Side-chain changes in a minibinder designed against CheW

The target is the bacterial purine-binding chemotaxis protein CheW.

Target sequence: MVGLVELVGFSLEGQRYALPLSVVRRVVFAVQVTPLPNAPGIVLGVVDFHGDVIPVLNVRRRFQLPERPIRVSDQFVIARSGGRMVALVIDAALGVIRCKQAAIVPVSLLMPGQDQFQGVIKLDDGLMLIHDLDKFLSLEDASTLDTALDRVGPC

Starting binder sequence: SEEMEILFQLLEQMEKALRLRGFSPEGMREFREAAETLKALVEEDEMSVEDGFEVYRILRRSAFGDDGEMSPEERALYDELEERLKNR

Modelled complex:
């Protein structure tokens, strides 16, 4: 077990991404997203998840992929980003992947705005990018989101 | 292999580009770690040269974004490796 990393894989535009298992709470099918007034552009809106208001993040825009409306076949990865729960819109979950730390090529360089991925691993049929979810929202966007959520009030 | 040698030369050219751009000592150490990990995986046949080339592109985008111009030396190696891999 020493040196093993557990990841949750997902697909988006035919490309594969992952998050550390430790930050993922749940994967659910997409539901209707309620617009959030004054939210940052990277936020699609909010959903009510068991009484909690959770912001839904536009992963396609963040990863510079072609954008499209959410489809009923899409899924949400409910995960922790910093101190809050967020929903990532994905095409499909790929399950849990275990790999050795030594098989991860680090790709996080110390340049602002270029450090959203922390590693790359080789799967049997291609590569997978490991995202650092704490880097999804800039400090400014996180602050703007907090303000927008406060105006809606607790549910 | 010849393709593997070209890939490793690309990594050397990228390191030169990082130094010319004035990357911090921490950024240079992180790149060297990534490059050594990638070389080891390819040398041990745990990763193909084609996949290693894709990782090189990911590293380059991570360091320079979409507008990082290649030197003539790097471009020549890039084009040669790309052509060789298309013909396999």
């Amino acid at each position: 077990m020493v040196g093993l990393v557990e990841l949750v894989g997902f697909s988006l535009e035919g490309q594969r991404y992952a998050l550390p298992l430790s930050v993922v709470r749940r994967v659910v099918f997409a539901v209707q997203v309620t617009p959030l007034p004054n939210a940052p552009g990277i936020v699609l809106g909010v959903v009510d998840f068991h009484g909690d208001v959770i912001p839904v993040l536009n992963v396609r825009r963040r990863f510079q992929l072609p954008e499209r409306p959410i489809r009923v076949s899409d899924q949400f990865v409910i995960a922790r980003s910093g101190g809050r729960m967020v929903a990532l819109v994905i095409d499909a979950a790929l399950g849990v992947i275990r790999c050795k730390q030594a098989a991860i090529v680090p790709v996080s360089l110390l340049m602002p705005g270029q450090d959203q991925f922390q590693g790359v691993i080789k799967l049997d049929d291609g590569l997978m990018l490991i995202h650092d979810l704490d880097k999804f929202l800039s400090l400014e966007d996180a602050s703007t989101l907090d303000t927008a959520l406060d105006r809606v009030g607790p549910c | 292999s010849e393709e593997m040698e070209i890939l490793f030369q690309l990594l050397e050219q990228m390191e030169k580009a990082l130094r010319l751009r004035g990357f911090s000592p921490e950024g240079m150490r992180e790149f060297r770690e990534a490059a050594e990990t990638l070389k080891a995986l390819v040398e041990e046949d745990e990763m193909s040269v084609e996949d290693g080339f894709e990782v090189y592109r990911i590293l380059r985008r991570s360091a320079f974004g979409d507008d990082g111009e290649m030197s003539p030396e790097e471009r020549a190696l890039y084009d040669e490796l790309e052509e060789r891999l298309k013909n396999r």

All structures here are predicted, and every statement about binding rests on a computed assessment of those structures, not on measurement.

The first trial changes the binder's leucine 59 to isoleucine, serine 62 to isoleucine and lysine 86 to arginine. In the starting design, which serves as the template, Leu59 rests against the target's Val107, Ser62 hydrogen-bonds to the backbone of that valine, and Lys86 has no stable contact. The variant is a poorer predicted binder and cannot be placed reliably on the target. Isoleucine cannot supply the serine's hydrogen bond, which may matter, but the three changes are not separated.

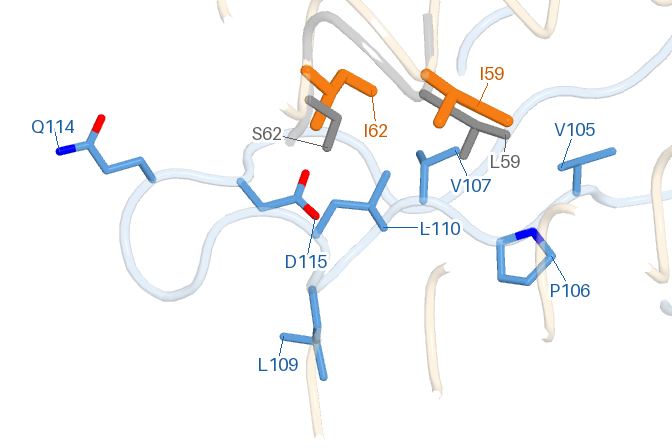
Serine 62 to isoleucine and leucine 59 to isoleucine near target Val107, with old side chains in gray, new ones in orange and target residues in blue. Dashes in these pictures mark polar contacts in a single prediction; only those that persist from model to model count as bonds in the text.

The next trial changes glutamate 54 to isoleucine in the binder's third helix, where the glutamate lies against the target's Leu127. The modelled interface deteriorates, and the binder's position becomes uncertain. A hydrophobic residue might seem a natural partner for leucine, so the lost contact is not an obvious explanation; perhaps the site prefers a flexible side chain with a polar tip.

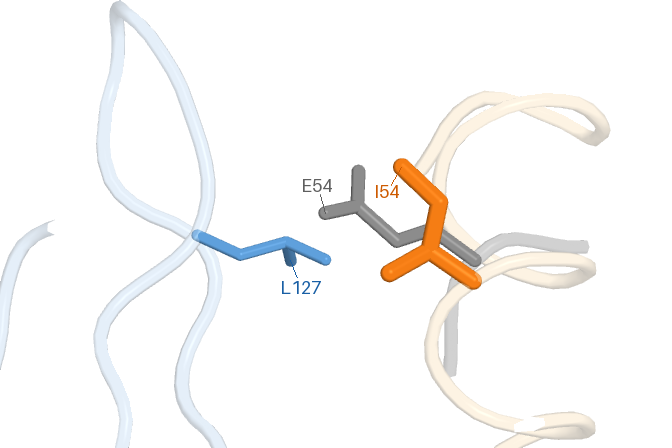
Glutamate 54 to isoleucine, beside target Leu127.

In the binder's second helix, a trial combines glutamate 26 to aspartate, glutamate 30 to alanine and alanine 34 to leucine. Glu26 has no consistent partner, while Glu30 meets the target's Ser108 and Ala34 its Pro106. Together the changes are expected to reduce affinity sharply, and no dependable binding arrangement emerges. Shortening one contact residue while enlarging another may spoil the helix's fit against this target loop.

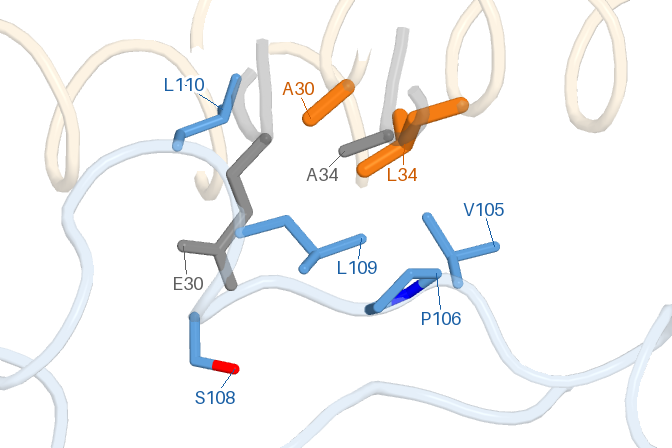
Glutamate 30 to alanine and alanine 34 to leucine, with target Pro106, Ser108 and their neighbors.

The binder's aspartate 51 to serine follows. This third-helix aspartate lies against the target's Lys122 and forms a salt bridge with it. The change is predicted to be very harmful, leaving the model unsure where the binder sits. Serine is shorter and uncharged, so the ion pair probably helps anchor this end of the helix.

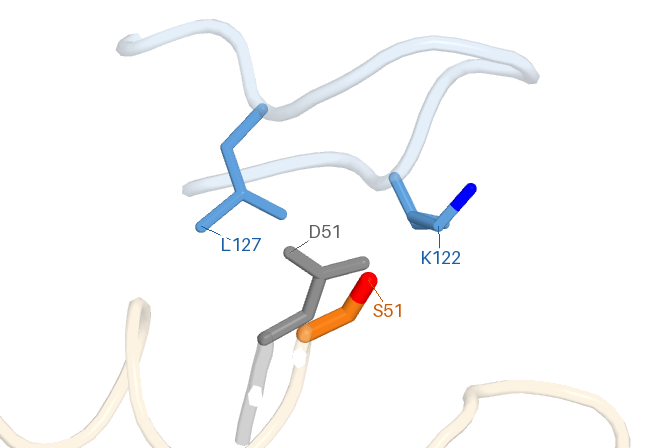
Aspartate 51 to serine, with target Lys122 and Leu127.

Another trial changes methionine 47 to phenylalanine in the loop before the binder's third helix. The methionine only grazes the target's Lys122 and Leu127. The modelled interface improves, and this variant becomes the template. Phe47 contacts the target's Val105, Ile121, Lys122 and Leu127; the binder's Leu38 also reaches Val105, although its Val55 loses Leu127. A broad, rigid ring seems to cover this largely nonpolar patch better than a thin, flexible chain.

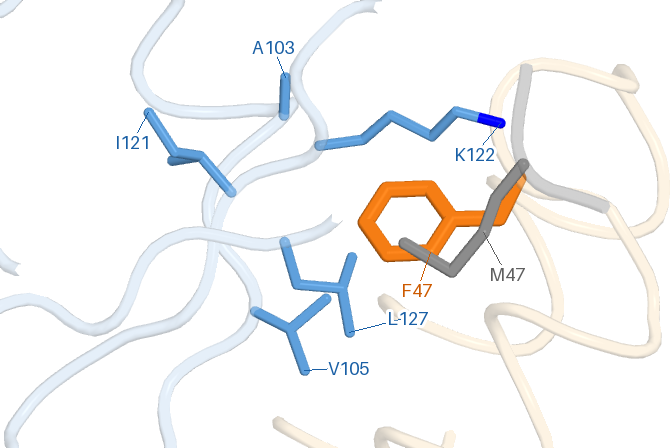
Methionine 47 to phenylalanine, among target Ala103, Val105, Ile121, Lys122 and Leu127.

Threonine 37 to valine alters a second-helix residue of the binder that sits against the target's Val105 and Pro106. The change is predicted to be harmless but brings no clear gain, and the template stays. Val37 keeps both contacts, while the binder's Glu30 picks up target Leu110 and its Arg61 hydrogen-bonds to target Gln64. Valine and threonine are nearly the same shape, suggesting that shape counts here more than the hydroxyl.

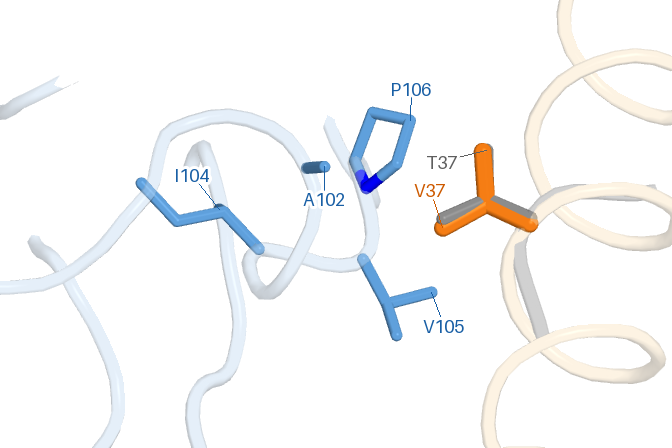
Threonine 37 to valine, near target Val105 and Pro106.

The next trial changes the binder's phenylalanine 31 to methionine, phenylalanine 47 to lysine and valine 55 to glycine. Phe31 brushes the target's Leu109, Phe47 covers the patch around Ile121 and Leu127, and Val55 touches Val105. The result is a much poorer predicted binder with no trustworthy placement. Lysine brings a charge to a nonpolar patch beside the target's own Lys122, and glycine removes packing and tends to destabilize helices; either could contribute.

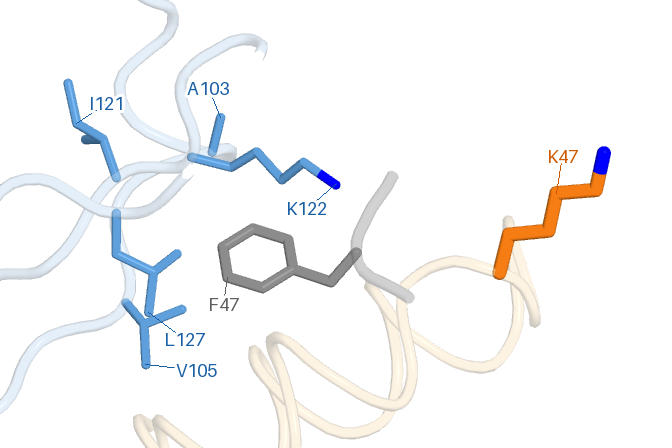
Phenylalanine 47 to lysine, with the variant laid onto the template's pose near target Val105, Ile121, Lys122 and Leu127.

Glutamate 30 to lysine reverses a charge on the binder's second helix, where the glutamate now makes only glancing contact with the target's Ser108, Leu109 and Leu110. This change is expected to enhance affinity greatly and is carried into the template. Lys30 lies against both leucines, and the binder's Glu33 comes into contact with target Pro106. No salt bridge to the target appears, so the likely benefit is lysine's long hydrocarbon stem, which can cover leucines while its charge stays in water.

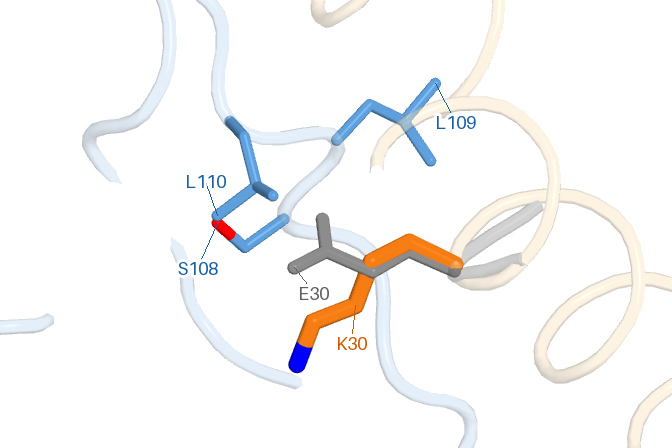
Glutamate 30 to lysine, with target Ser108, Leu109 and Leu110.

A further trial combines the binder's lysine 30 to alanine, threonine 37 to valine and phenylalanine 47 to methionine. On the target, Lys30 touches Leu109 and Leu110, Thr37 touches Val105 and Pro106, and Phe47 spans Val105, Ile121, Lys122 and Leu127. The modelled interface deteriorates markedly. Ala30 and Met47 scarcely reach the target, and Val37 retains only Val105. The binder's Val55 regains target Leu127, but Phe31 loses Leu109 and Ser62 loses a hydrogen bond to Asp115. Since Val37 was neutral earlier, the lost packing at positions 30 and 47 is the likelier cause.

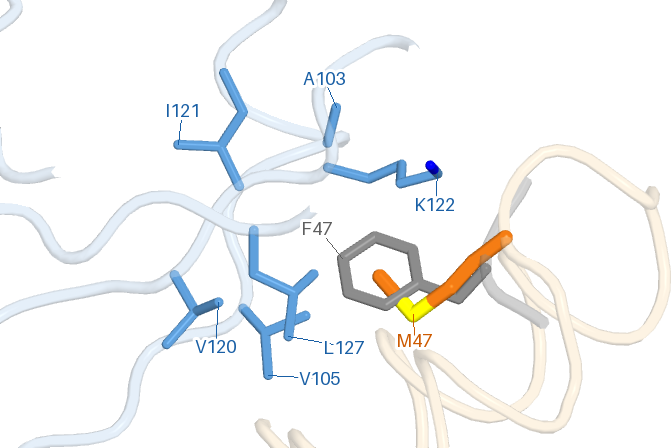
Phenylalanine 47 to methionine, near target Val105, Ile121, Lys122 and Leu127.

Arginine 61 to methionine replaces a third-helix residue of the binder that just skims the target's Gln114. The modelled interface is essentially unchanged, and the template is retained. Met61 makes the same faint contact, suggesting that the arginine's charge contributes little in this template.

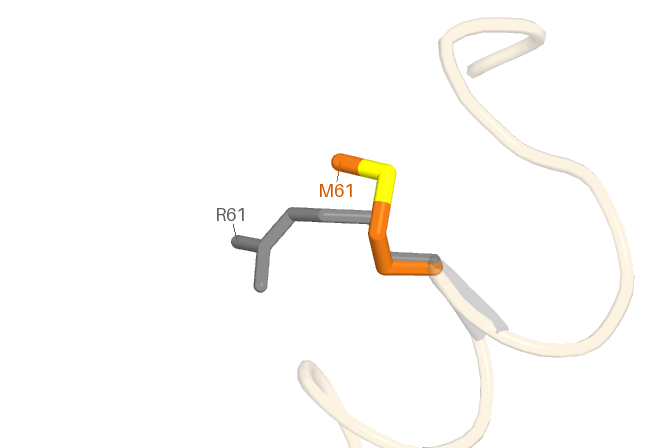
Arginine 61 to methionine, with no target residue close enough to be drawn.

The following trial changes glycine 27 to glutamine in the binder's second helix, where the glycine is only marginally in touch with the target's Leu109. This is predicted to be harmful. Gln27 does hydrogen-bond to the backbone of target Leu110, but the binder's Glu26 loses its contact with that leucine and Ser62 its hydrogen bond to target Asp115. The new bond may not repay these losses.

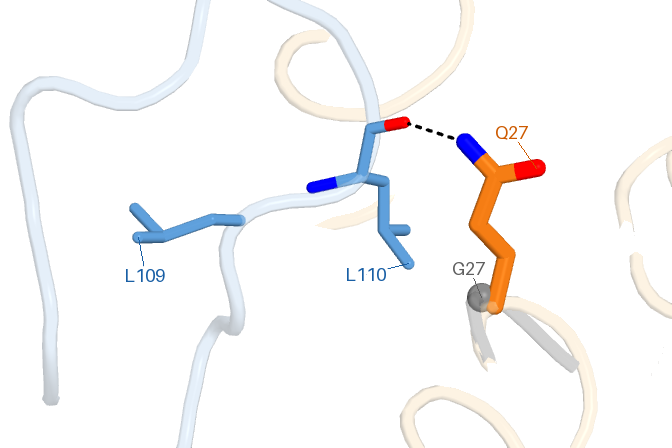
Glycine 27 to glutamine, beside target Leu109 and Leu110.

Next come the binder's proline 25 to glutamate, glycine 27 to glutamine and serine 62 to glutamine together. Pro25 has no lasting contact and Gly27 grazes the target's Leu109, while Ser62 touches Leu109 and hydrogen-bonds to Asp115 and the Val107 backbone. The variant is a better predicted binder, and all three changes enter the template. Glu25 makes no steady contact, and Gln27 again bonds to the target's Leu110 backbone. Gln62 hydrogen-bonds to the backbone of target Val107, Gln116 and Phe117, bonds through its own backbone to Gln114, and rests on Asp115; the binder's Arg61 bonds to target Gln64. Because Gln27 alone was predicted to be harmful, the far-reaching amide of Gln62 is a plausible source of the gain, though no trial isolates it.

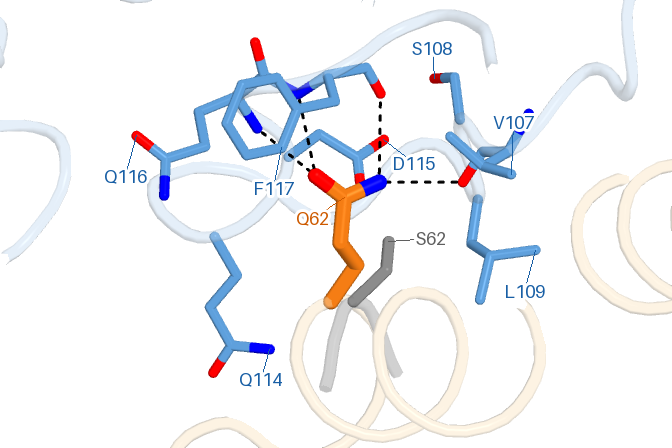
Serine 62 to glutamine, with target Val107, Gln114, Asp115, Gln116 and Phe117.

Another trial changes the binder's glutamate 33 to glycine, leucine 38 to arginine and phenylalanine 47 to glutamine. Glu33 contacts the target's Pro106, Leu38 its Val105, and Phe47 the patch from Val105 to Leu127. The combination is expected to reduce affinity severely, and the model finds no convincing binding position. Two polar replacements facing a nonpolar surface, along with a glycine in a helix, offer several possible causes.

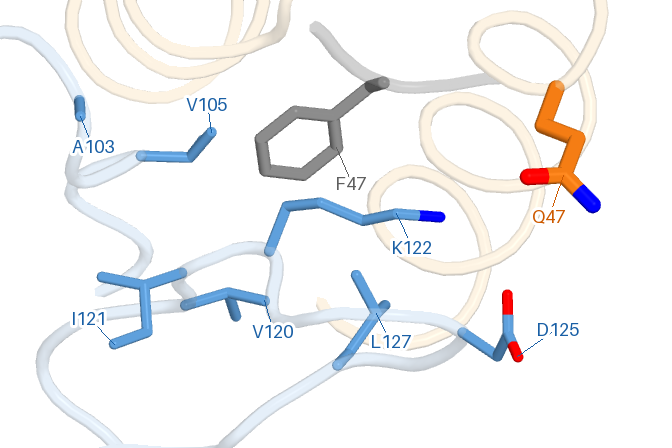
Phenylalanine 47 to glutamine, with the variant laid onto the template's pose near target Val105, Ile121, Lys122 and Leu127.

The binder's phenylalanine 23 to tyrosine, glutamate 33 to alanine and glutamate 54 to histidine are then tried together. The original residues lie against the target's Met111, Pro106 and Leu127, respectively. The set is predicted to be very harmful, and the binder adopts a different pose. Tyr23 and Ala33 have no stable contacts, while His54 still touches Leu127 and hydrogen-bonds to the target's Gln15. Losing two contacts along one target loop may allow the shift, but no single change can be blamed.

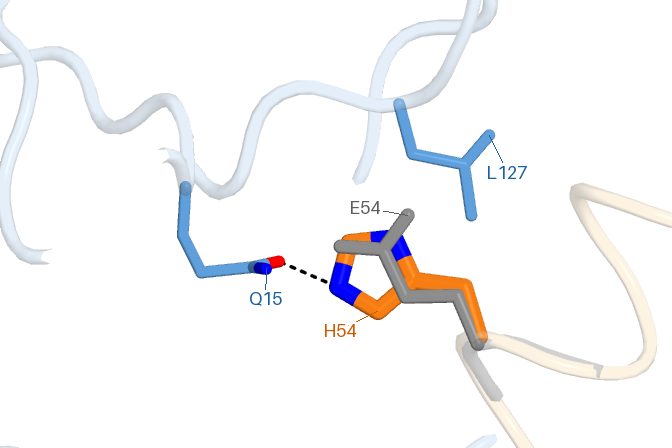
Glutamate 54 to histidine, with the old binder laid onto the new pose beside target Gln15 and Leu127.

Alanine 34 to leucine is also tried alone, at a second-helix position of the binder that now only lightly meets the target's Val105 and Pro106. The modelled interface deteriorates greatly. Leu34 contacts target Pro106 and Val107, and Phe47 gains Val120, but the binder's Lys30, Glu33 and Thr37 lose Leu109, Pro106 and Val105, respectively. The larger side chain probably props the helix away from the target, which would also fit the earlier variant containing Leu34.

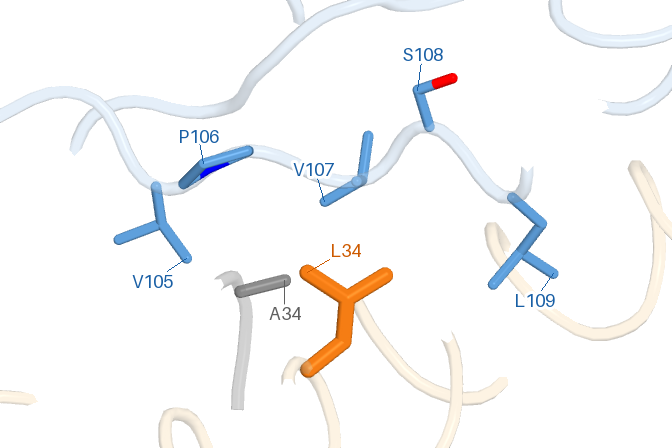
Alanine 34 to leucine, against the target loop from Val105 to Leu109.

The best design overall carries proline 25 to glutamate, glycine 27 to glutamine, glutamate 30 to lysine, methionine 47 to phenylalanine and serine 62 to glutamine. It is a far better predicted binder than the starting design, and its interface is modelled with confidence.

Final binder sequence: SEEMEILFQLLEQMEKALRLRGFSEEQMRKFREAAETLKALVEEDEFSVEDGFEVYRILRRQAFGDDGEMSPEERALYDELEERLKNR

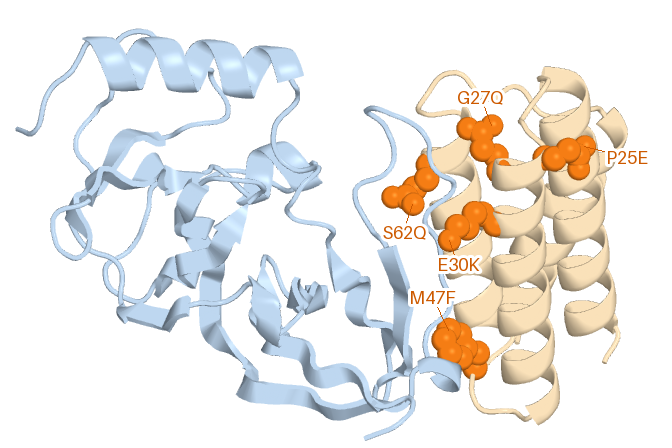
The whole final complex, with the target in pale blue, the binder in pale orange and side chains that differ from the start as orange spheres.

Against CheW, the predictions favor a binder that covers the target loop from Val105 to Met111 and the neighboring strand residues Val120 to Lys122, Leu127 and Leu129. The best-supported choices in the binder are an aromatic ring at 47, a long-stemmed lysine at 30 over the target's leucines, an aspartate at 51 paired with target Lys122, and a small residue at 34. Glutamine at 62, bonding to the target's backbone, appears favorable but is seen only alongside other changes. Nonpolar residues at 23, 31, 38, 41, 55, 58 and 59 supply further packing, glutamate is the preferred residue among those tried at 54, and positions 37 and 61 tolerate valine and methionine, respectively. The predictions argue against bulk at 34, loss of the charge at 51, combinations that put polar side chains on the patch beneath Phe47, and new contacts gained at the expense of existing ones.